Side-chain substitutions in a minibinder against an AfsR/SARP family regulator

The target is an AfsR/SARP family transcriptional regulator from Actinomycetes.

Target sequence, possibly a single domain: MRFGVLGPLGVWTAEGEPVAVPEAKVRALLAVLLAHDGPVPTDRLVDDLWGAEPPGNPTNTVQTKVSQLRRAIGRELVTRGPAGYALAADADAVDAHRFRRLVAQARATG

Starting minibinder sequence: MSKKEYYLKALKIVLKAPEINDSFFEEILDLIEKILKSGGREEFSKEILKKFIKVIEELIKKIKKEEKDNLIEVKVRIKILEEVIELLREIISQ

In silico complex, binder last:
């Protein structure tokens, strides 16, 4: 799987075929996970996804959106640990993370 | 590929509307990687990076004008694009 967030949010197989993530809140969840380099706490996800208007049962609603994301992109790609939810993608598979790494490498050699 | 061919490819990418295709940023990242690996803090490399900043700035303006009820994925994208601009400016200023 490859992920793009510098352009319109996109997901592709290794072969380059597009993968649909049709539900707007599930796309928002993916975008927030792609923006971070590690686990995102559930409280942070609630704030990022709903802001001042959280759902009535925020933890359960996040779990439902995570289940929908896992069905779209693969269960193994969304991990849960003590620090929250993370996208388990290679940094080079995410365009924003690849960019950050290229800049860091350039600064280290310069 | 010659430096002239790299310039023509980079110019073609800059002249396309940034929302046109999903490969736009992959091609930019490939070009940036080649610039940085070739010792690319030289003046021509800085000029190419300045053009990418300009394209990204115009893209952000276009996205903001088109979005009345901002989707969260669009807000996240804008923040990441602003980070990209800041990182490119840091490279150019070195």
């Amino acid at each position: 799987m490859r992920f793009g967030v510098l352009g319109p949010l996109g997901v592709w197989t290794a072969e380059g075929e597009p993968v649909a993530v049709p539900e707007a809140k599930v796309r928002a969840l993916l975008a927030v996970l792609l923006a971070h380099d590690g686990p995102v706490p559930t409280d942070r996800l609630v704030d990022d996804l709903w802001g001042a208007e959280p759902p009535g049962n925020p933890t359960n609603t996040v779990q439902t959106k995570v289940s929908q994301l896992r069905r779209a992109i693969g269960r193994e790609l969304v991990t849960r640990g003590p620090a929250g939810y993370a996208l388990a993608a290679d940094a080079d598979a995410v365009d924003a993370h690849r960019f950050r790494r290229l800049v860091a490498q350039a600064r280290a050699t310069g | 590929m010659s430096k002239k061919e790299y310039y023509l490819k980079a110019l073609k990418i800059v002249l396309k509307a940034p929302e046109i295709n999903d490969s736009f940023f992959e091609e930019i990242l490939d070009l940036i990687e080649k610039i940085l690996k070739s010792g690319g803090r030289e003046e021509f490399s800085k000029e190419i990076l300045k053009k990418f900043i300009k394209v990204i700035e115009e893209l952000i303006k276009k996205i903001k004008k088109e979005e009345k009820d901002n989707l969260i994925e669009v807000k996240v994208r804008i923040k990441i694009l602003e980070e990209v601009i800041e990182l490119l400016r840091e490279i150019i200023s070195q």

All structures and binding outcomes are predicted by computation, and none is measured experimentally.

1. Ile72Glu + Ile80Asn is a far poorer predicted binder than the starting sequence, which remains the working design. Both isoleucines lie in binder helix 4, Ile72 against target Ala28 and Leu49, and Ile80 against target Val5 and Ala35. The candidate cannot be placed reliably on the target. Burying polar groups against these nonpolar residues is probably costly, although the two effects cannot be separated.

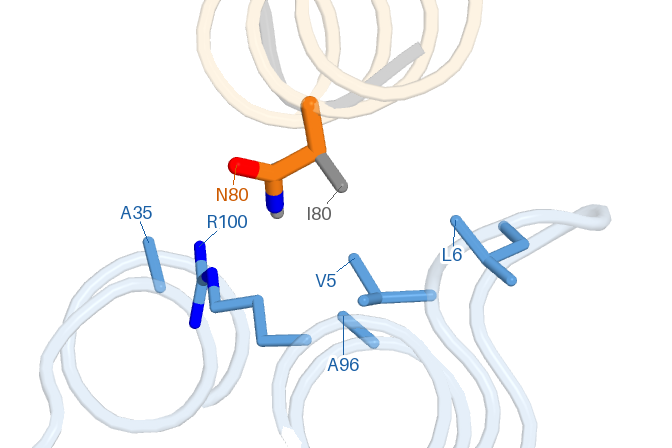
Ile80Asn, laid onto the earlier design's pose, with the old side chain in gray, the new one in orange and target residues including Val5 and Ala35 in blue. The close-ups each come from a single predicted structure, whose polar contacts are dashed; the discussion ignores those that don't recur across predictions.

2. With Val76Trp + Leu87Phe, the modelled interface deteriorates sharply. In helix 4, position 76 exchanges target Ala31 for Val5, Ala35 and Arg100, while Phe87 keeps the leucine's partners, target Phe99 and Val103. Binder Ile80 gains target Leu6, but in helix 2, Ile32 loses target Phe99 and Leu36 loses target Leu102 and Ala106. The added bulk may prop that helix away from the surface.

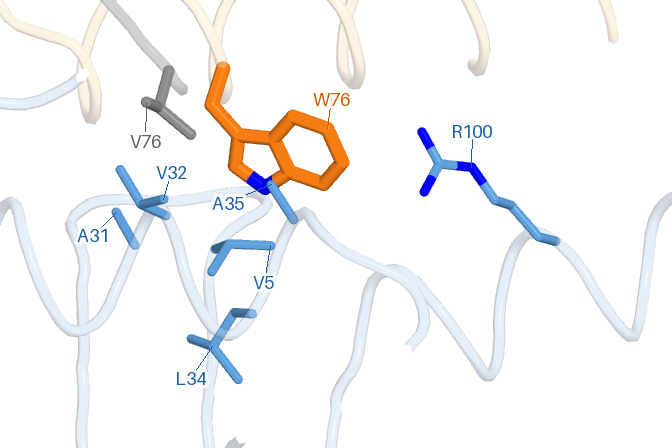
Val76Trp among target Val5, Ala31, Ala35 and Arg100.

3. Arg77His underperforms the working design in silico. Binder Arg77, in helix 4, hydrogen-bonds to the backbone of target Leu6 and Gly7 and lies along the loop from Leu6 to Pro8. Histidine preserves these interactions, so the local contacts do not explain the decline. Farther along the helix, binder Glu83 loses its packing against target Arg100.

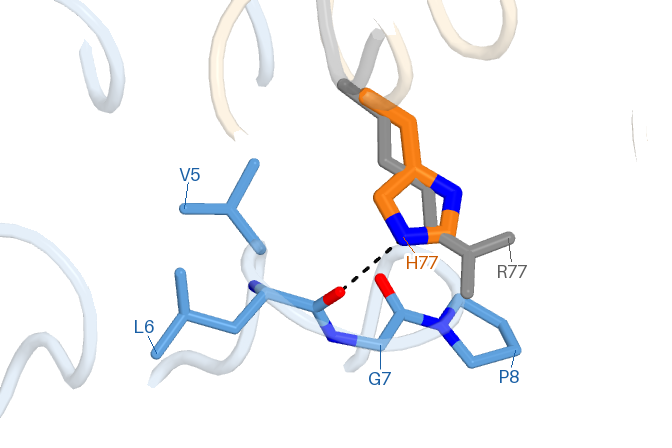
Arg77His beside target Leu6, Gly7 and Pro8.

4. Arg77Phe + Ile91Tyr is expected to hurt binding greatly. In the working design, Arg77 bonds to the target loop and Ile91, late in helix 4, rests on target Val103; the candidate yields no dependable complex. Phenylalanine has no side-chain donor for the loop's carbonyls, a plausible cause, but the larger residue at position 91 may also contribute.

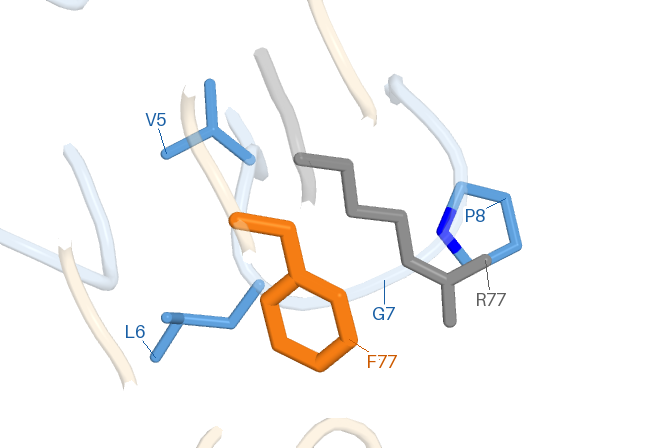
Arg77Phe with the target loop from Val5 to Pro8.

5. The candidate carrying Asp22Tyr + Val76Asp is far inferior by the score. Binder Asp22, in a loop, originally touches target Trp12, and binder Val76 meets target Ala31. After substitution, the binding arrangement is uncertain. A carboxylate at position 76 would have to shed water in a largely nonpolar site, though that cost cannot be distinguished from any effect of the tyrosine.

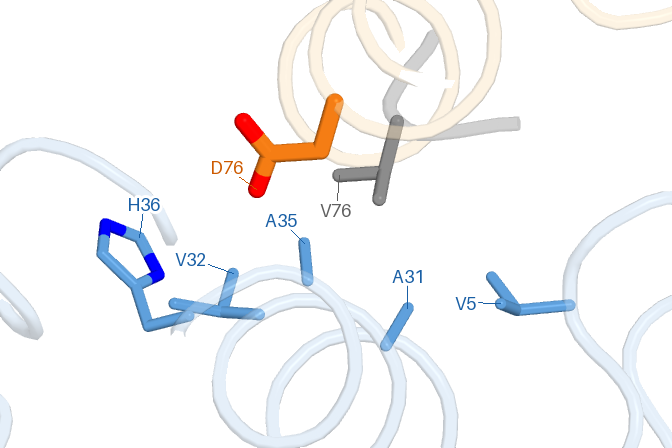
Val76Asp near target Val5, Ala31, Val32 and Ala35.

6. Arg77Tyr alone gives a much poorer predicted binder. The tyrosine still lies against target Leu6 and Gly7 but loses the backbone hydrogen bonds and the contact with Pro8. The binder also shifts, separating its Asp22, Phe25 and Leu29 from target Trp12, Gly7 and Asp95, respectively. A rigid ring apparently cannot present its hydroxyl where the flexible arginine presents its donors.

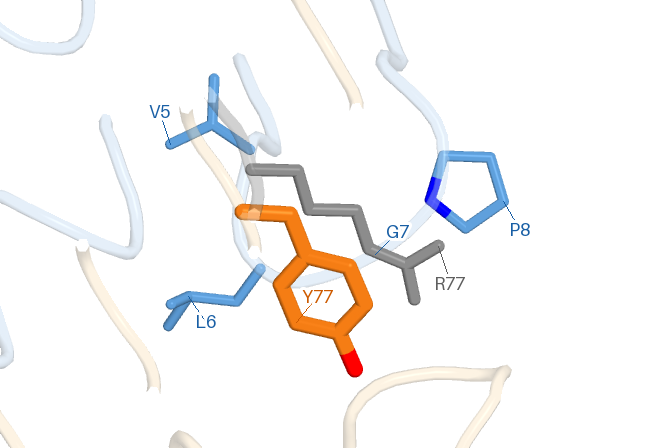
Arg77Tyr alongside target Val5, Leu6, Gly7 and Pro8.

7. Asp22Pro + Arg77His underperforms by a wide margin in silico. Binder Pro22 still touches target Trp12, His77 retains the bonds to target Leu6 and Gly7, and binder Glu83 again loses its packing against target Arg100. Since histidine alone costs less in candidate 3, proline seems to add a penalty, perhaps by restricting the binder's loop.

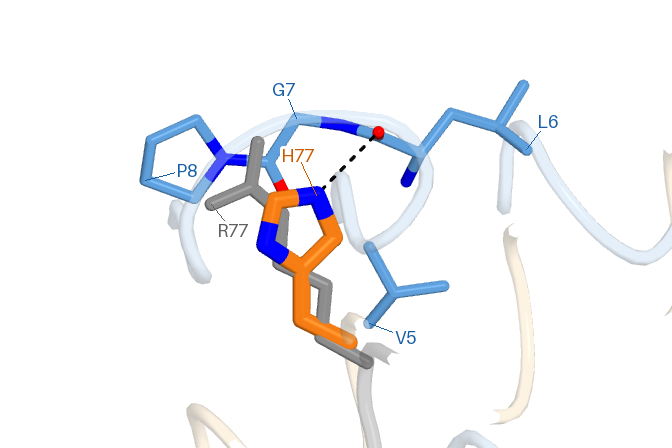
Arg77His next to target residues Val5 to Pro8.

8. The modelled interface deteriorates severely under Arg77Lys + Leu88Lys. These helix 4 positions previously engage the target's Leu6 to Pro8 loop and Phe99, respectively, and the candidate has no trustworthy placement. Lysine keeps arginine's charge but lacks its planar array of donors, and at position 88 it puts a charge in place of a hydrophobic contact. Either change could be responsible.

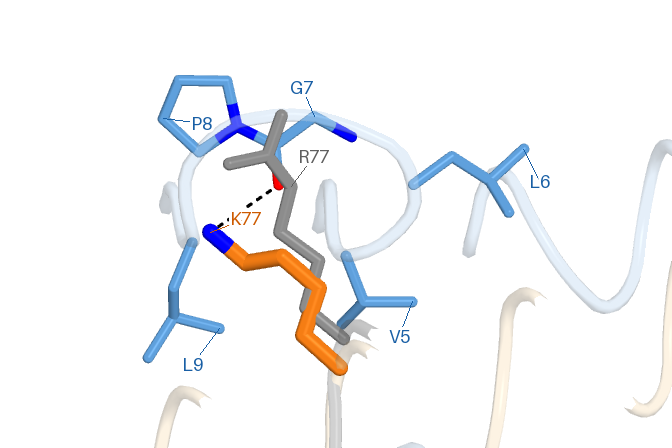
Arg77Lys with target residues Val5 to Leu9.

9. Glu73Ser + Arg77Ala is markedly inferior by the score. Binder Glu73, in helix 4, ordinarily touches target Leu9 and forms a salt bridge with target Arg27, one turn from where binder Arg77 meets the loop. No convincing bound arrangement emerges with the replacements, which are probably too short to reach the same partners.

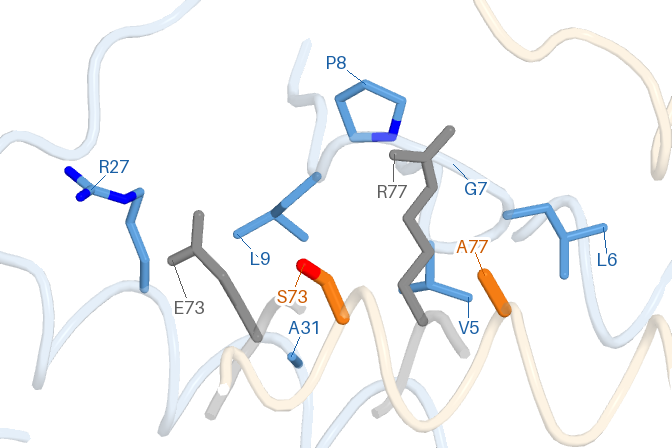
Glu73Ser + Arg77Ala with target Leu6, Gly7, Leu9 and Arg27.

10. Ile80Val is a better predicted binder and becomes the working design. The side chain, in the middle of helix 4, moves from target Val5 and Ala35 to target Leu6 and Ala96. Valine keeps the branched, nonpolar character of isoleucine with one carbon fewer, which may let the helix settle more comfortably against the target.

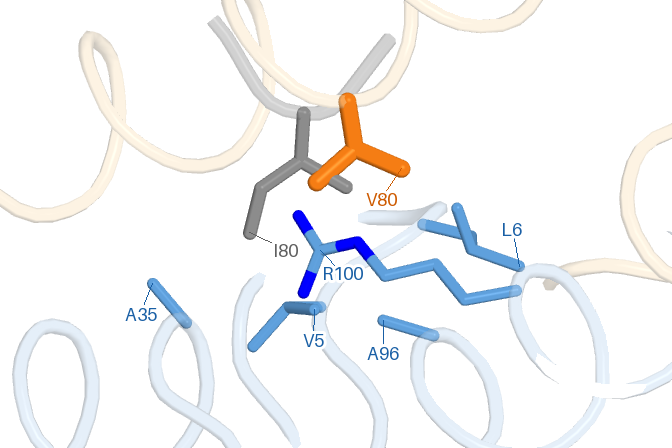
Ile80Val amid target Val5, Leu6, Ala35 and Ala96.

11. Against the new working design, Tyr6Lys + Arg77Phe underperforms heavily in silico. In that design, Tyr6 of binder helix 1 lies against target Leu102, Gln105, Ala106 and Thr109, and binder Arg77 follows the target loop, bonding to the Leu6 backbone. The candidate's position on the target is unresolved. Losing the broad tyrosine surface, the arginine's donors or both could account for this.

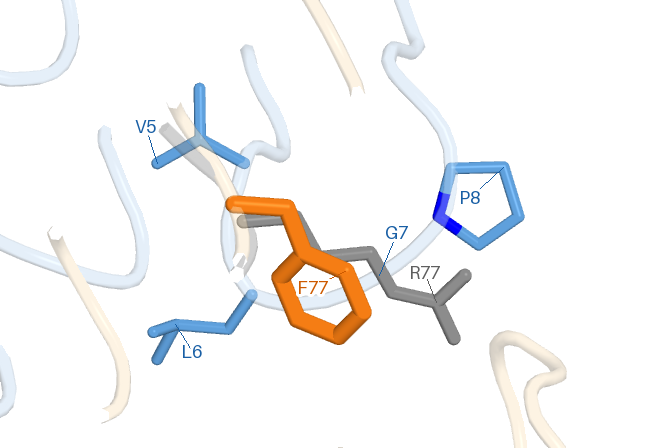
Arg77Phe beside target Leu6, Gly7 and Pro8.

12. Asp22Asn leaves predicted binding essentially unchanged and is not carried forward. This binder loop position has no persistent target partner in the working design, and asparagine acquires none. Binder Val76 gains a contact with target Val5, without evident benefit. The charge at position 22 appears to matter little here.

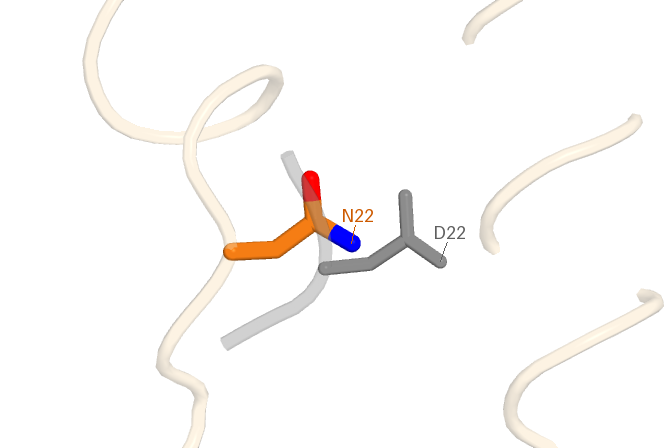
Asp22Asn, with no target residue near enough to be drawn.

13. Glu83Trp is expected to hurt binding. The glutamate, in helix 4, forms a salt bridge with target Arg100, whereas tryptophan simply rests against that residue. Aromatic rings can interact favorably with arginine, but here the ring seems an inadequate replacement for an opposite charge.

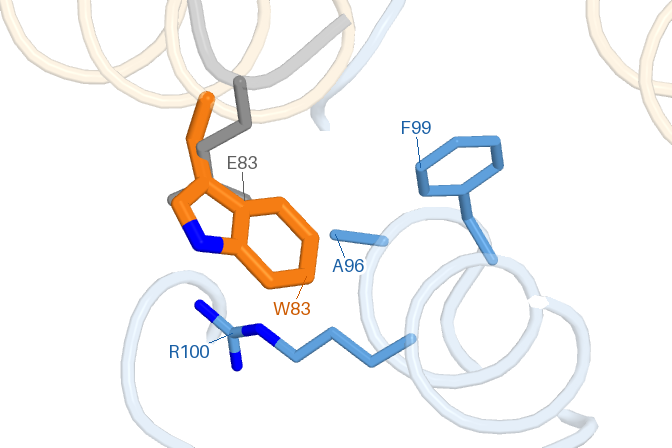
Glu83Trp near target Ala96, Phe99 and Arg100.

14. Asn70Asp + Glu73Ser makes a poorer predicted binder. Neither residue at binder loop position 70 engages the target consistently. At position 73, the contact with target Leu9 and the salt bridge to Arg27 give way to glancing contacts with target Leu9, Ala28 and Ala31. The lost charge pair is a plausible explanation, but neither substitution is tested alone.

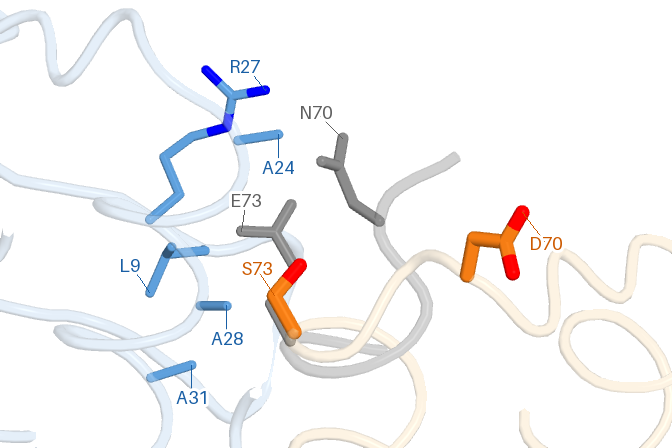
Asn70Asp + Glu73Ser with target Leu9, Arg27, Ala28 and Ala31.

15. With Ile72Asp, the modelled interface deteriorates greatly. The aspartate abandons target Ala28 and Leu49 for a salt bridge with target Lys25. Binder Arg41 gains a hydrogen bond to the backbone of target Ala106, and binder Val76 reaches target Val32, but Arg77 loses its bond to target Leu6 and its contact with Gly7. The new interactions apparently cannot repay the loss of hydrophobic packing and the disturbance at the loop.

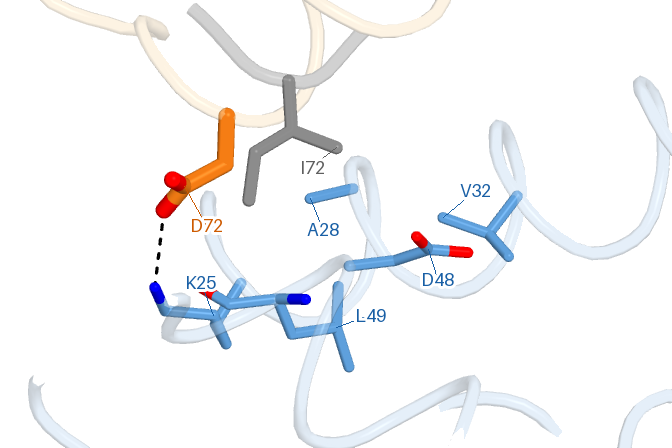
Ile72Asp among target Lys25, Ala28, Val32 and Leu49.

16. Val76Arg is far inferior to the working design by the score. The valine fits against target Ala31 and Ala35, while the arginine candidate has no well-defined binding mode. A long, charged side chain probably cannot be accommodated so close to the target helix. A preference for a compact nonpolar residue would also fit the earlier candidates containing Trp76 and Asp76.

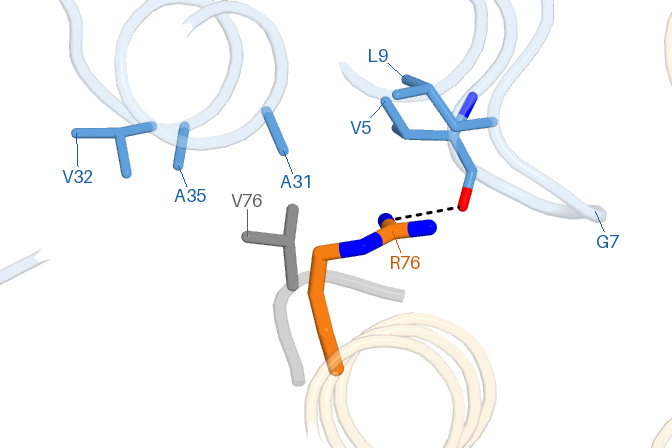
Val76Arg with target Val5, Ala31, Val32 and Ala35.

17. Arg77Val is expected to hurt binding severely. Valine touches target Val5 and Gly7 but gives up the hydrogen bond to Leu6 and the packing against Leu6 and Pro8. Although it suits binder positions 76 and 80, valine presumably lacks the reach and polarity that the exposed backbone of this loop calls for.

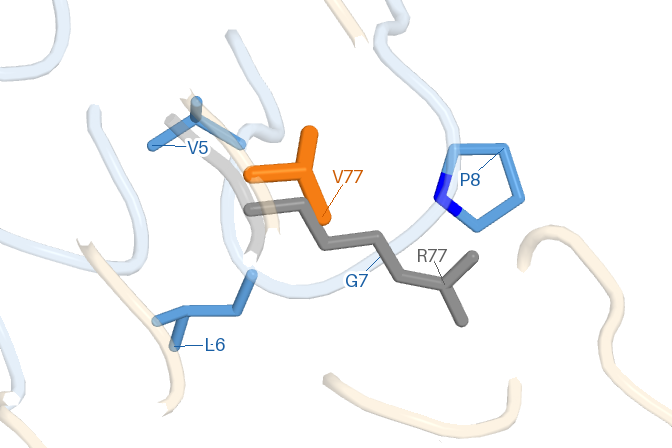
Arg77Val by the target loop from Val5 to Pro8.

18. Asp22Asn + Phe44Leu outperforms the working design in silico, and both substitutions are kept. Both lie in binder loops, without lasting target contact before or after. Binder Val76 gains target Val5, but it also does so in the neutral candidate 12, so the contacts do not explain the improvement. That comparison points to Phe44Leu, alone or together with Asn22, perhaps acting through the binder's own fold.

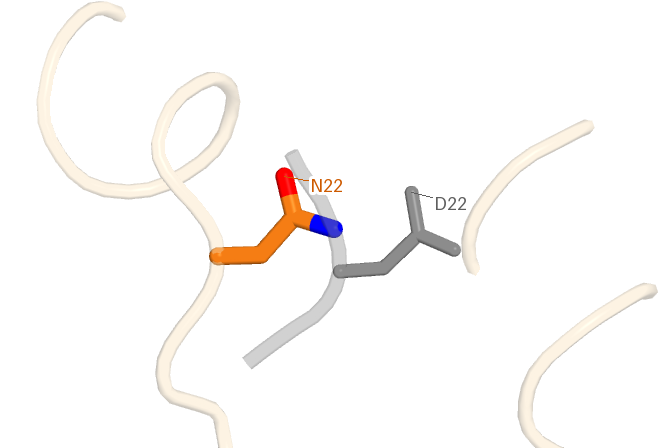
Asp22Asn, with no target residue within drawing distance.

The best design overall by prediction is candidate 18, which carries Asp22Asn + Phe44Leu + Ile80Val, is superior to the starting design by the score and has a confidently modelled interface.

Final sequence: MSKKEYYLKALKIVLKAPEINNSFFEEILDLIEKILKSGGREELSKEILKKFIKVIEELIKKIKKEEKDNLIEVKVRIKVLEEVIELLREIISQ

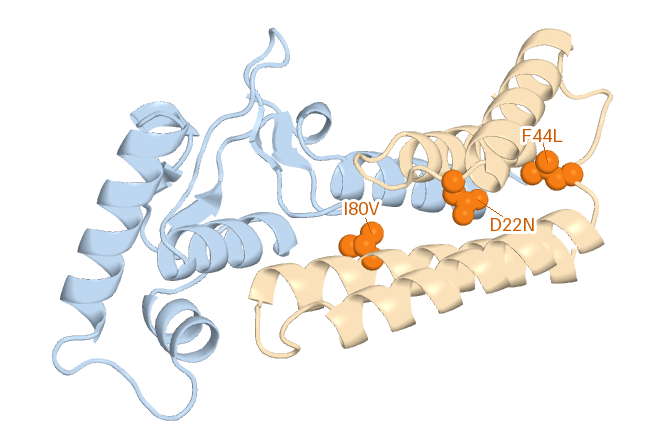
The whole final complex, with the target in pale blue, the binder in pale orange and the side chains of Asp22Asn + Phe44Leu + Ile80Val as orange spheres.

The predictions favor a binder whose helix 4 presents a stripe of modestly sized hydrophobic residues. Binder Ile72 covers target Ala28, Val32 and Leu49; Val76 meets target Val5 and Ala35; and Val80, preferred to isoleucine, meets target Leu6 and Ala96. Binder Val84 and Leu87 continue the stripe over target Phe99. In the final model, helix 1 supplies a second surface, with binder Tyr6, Ala10, Ile13 and Val14 covering the region around target Phe99 and Leu102. Helix 2 occupies that region in the starting model, so nonpolar cover there is more consistent than the identity of the helix providing it.

Beside this stripe, the predictions favor specific polar partners. Arginine at binder position 77, hydrogen-bonded to the backbone of target Leu6, fares better than every replacement tried, alone or in combination. Binder glutamates 73, 83 and 90 pair with target Arg27, Arg100 and Arg107, respectively, although only position 83 is tested in isolation. The changes to avoid, on this computed evidence, are replacing Arg77, removing the tested salt bridges, and bringing charge or large side chains into the hydrophobic stripe, especially at positions 72 and 76.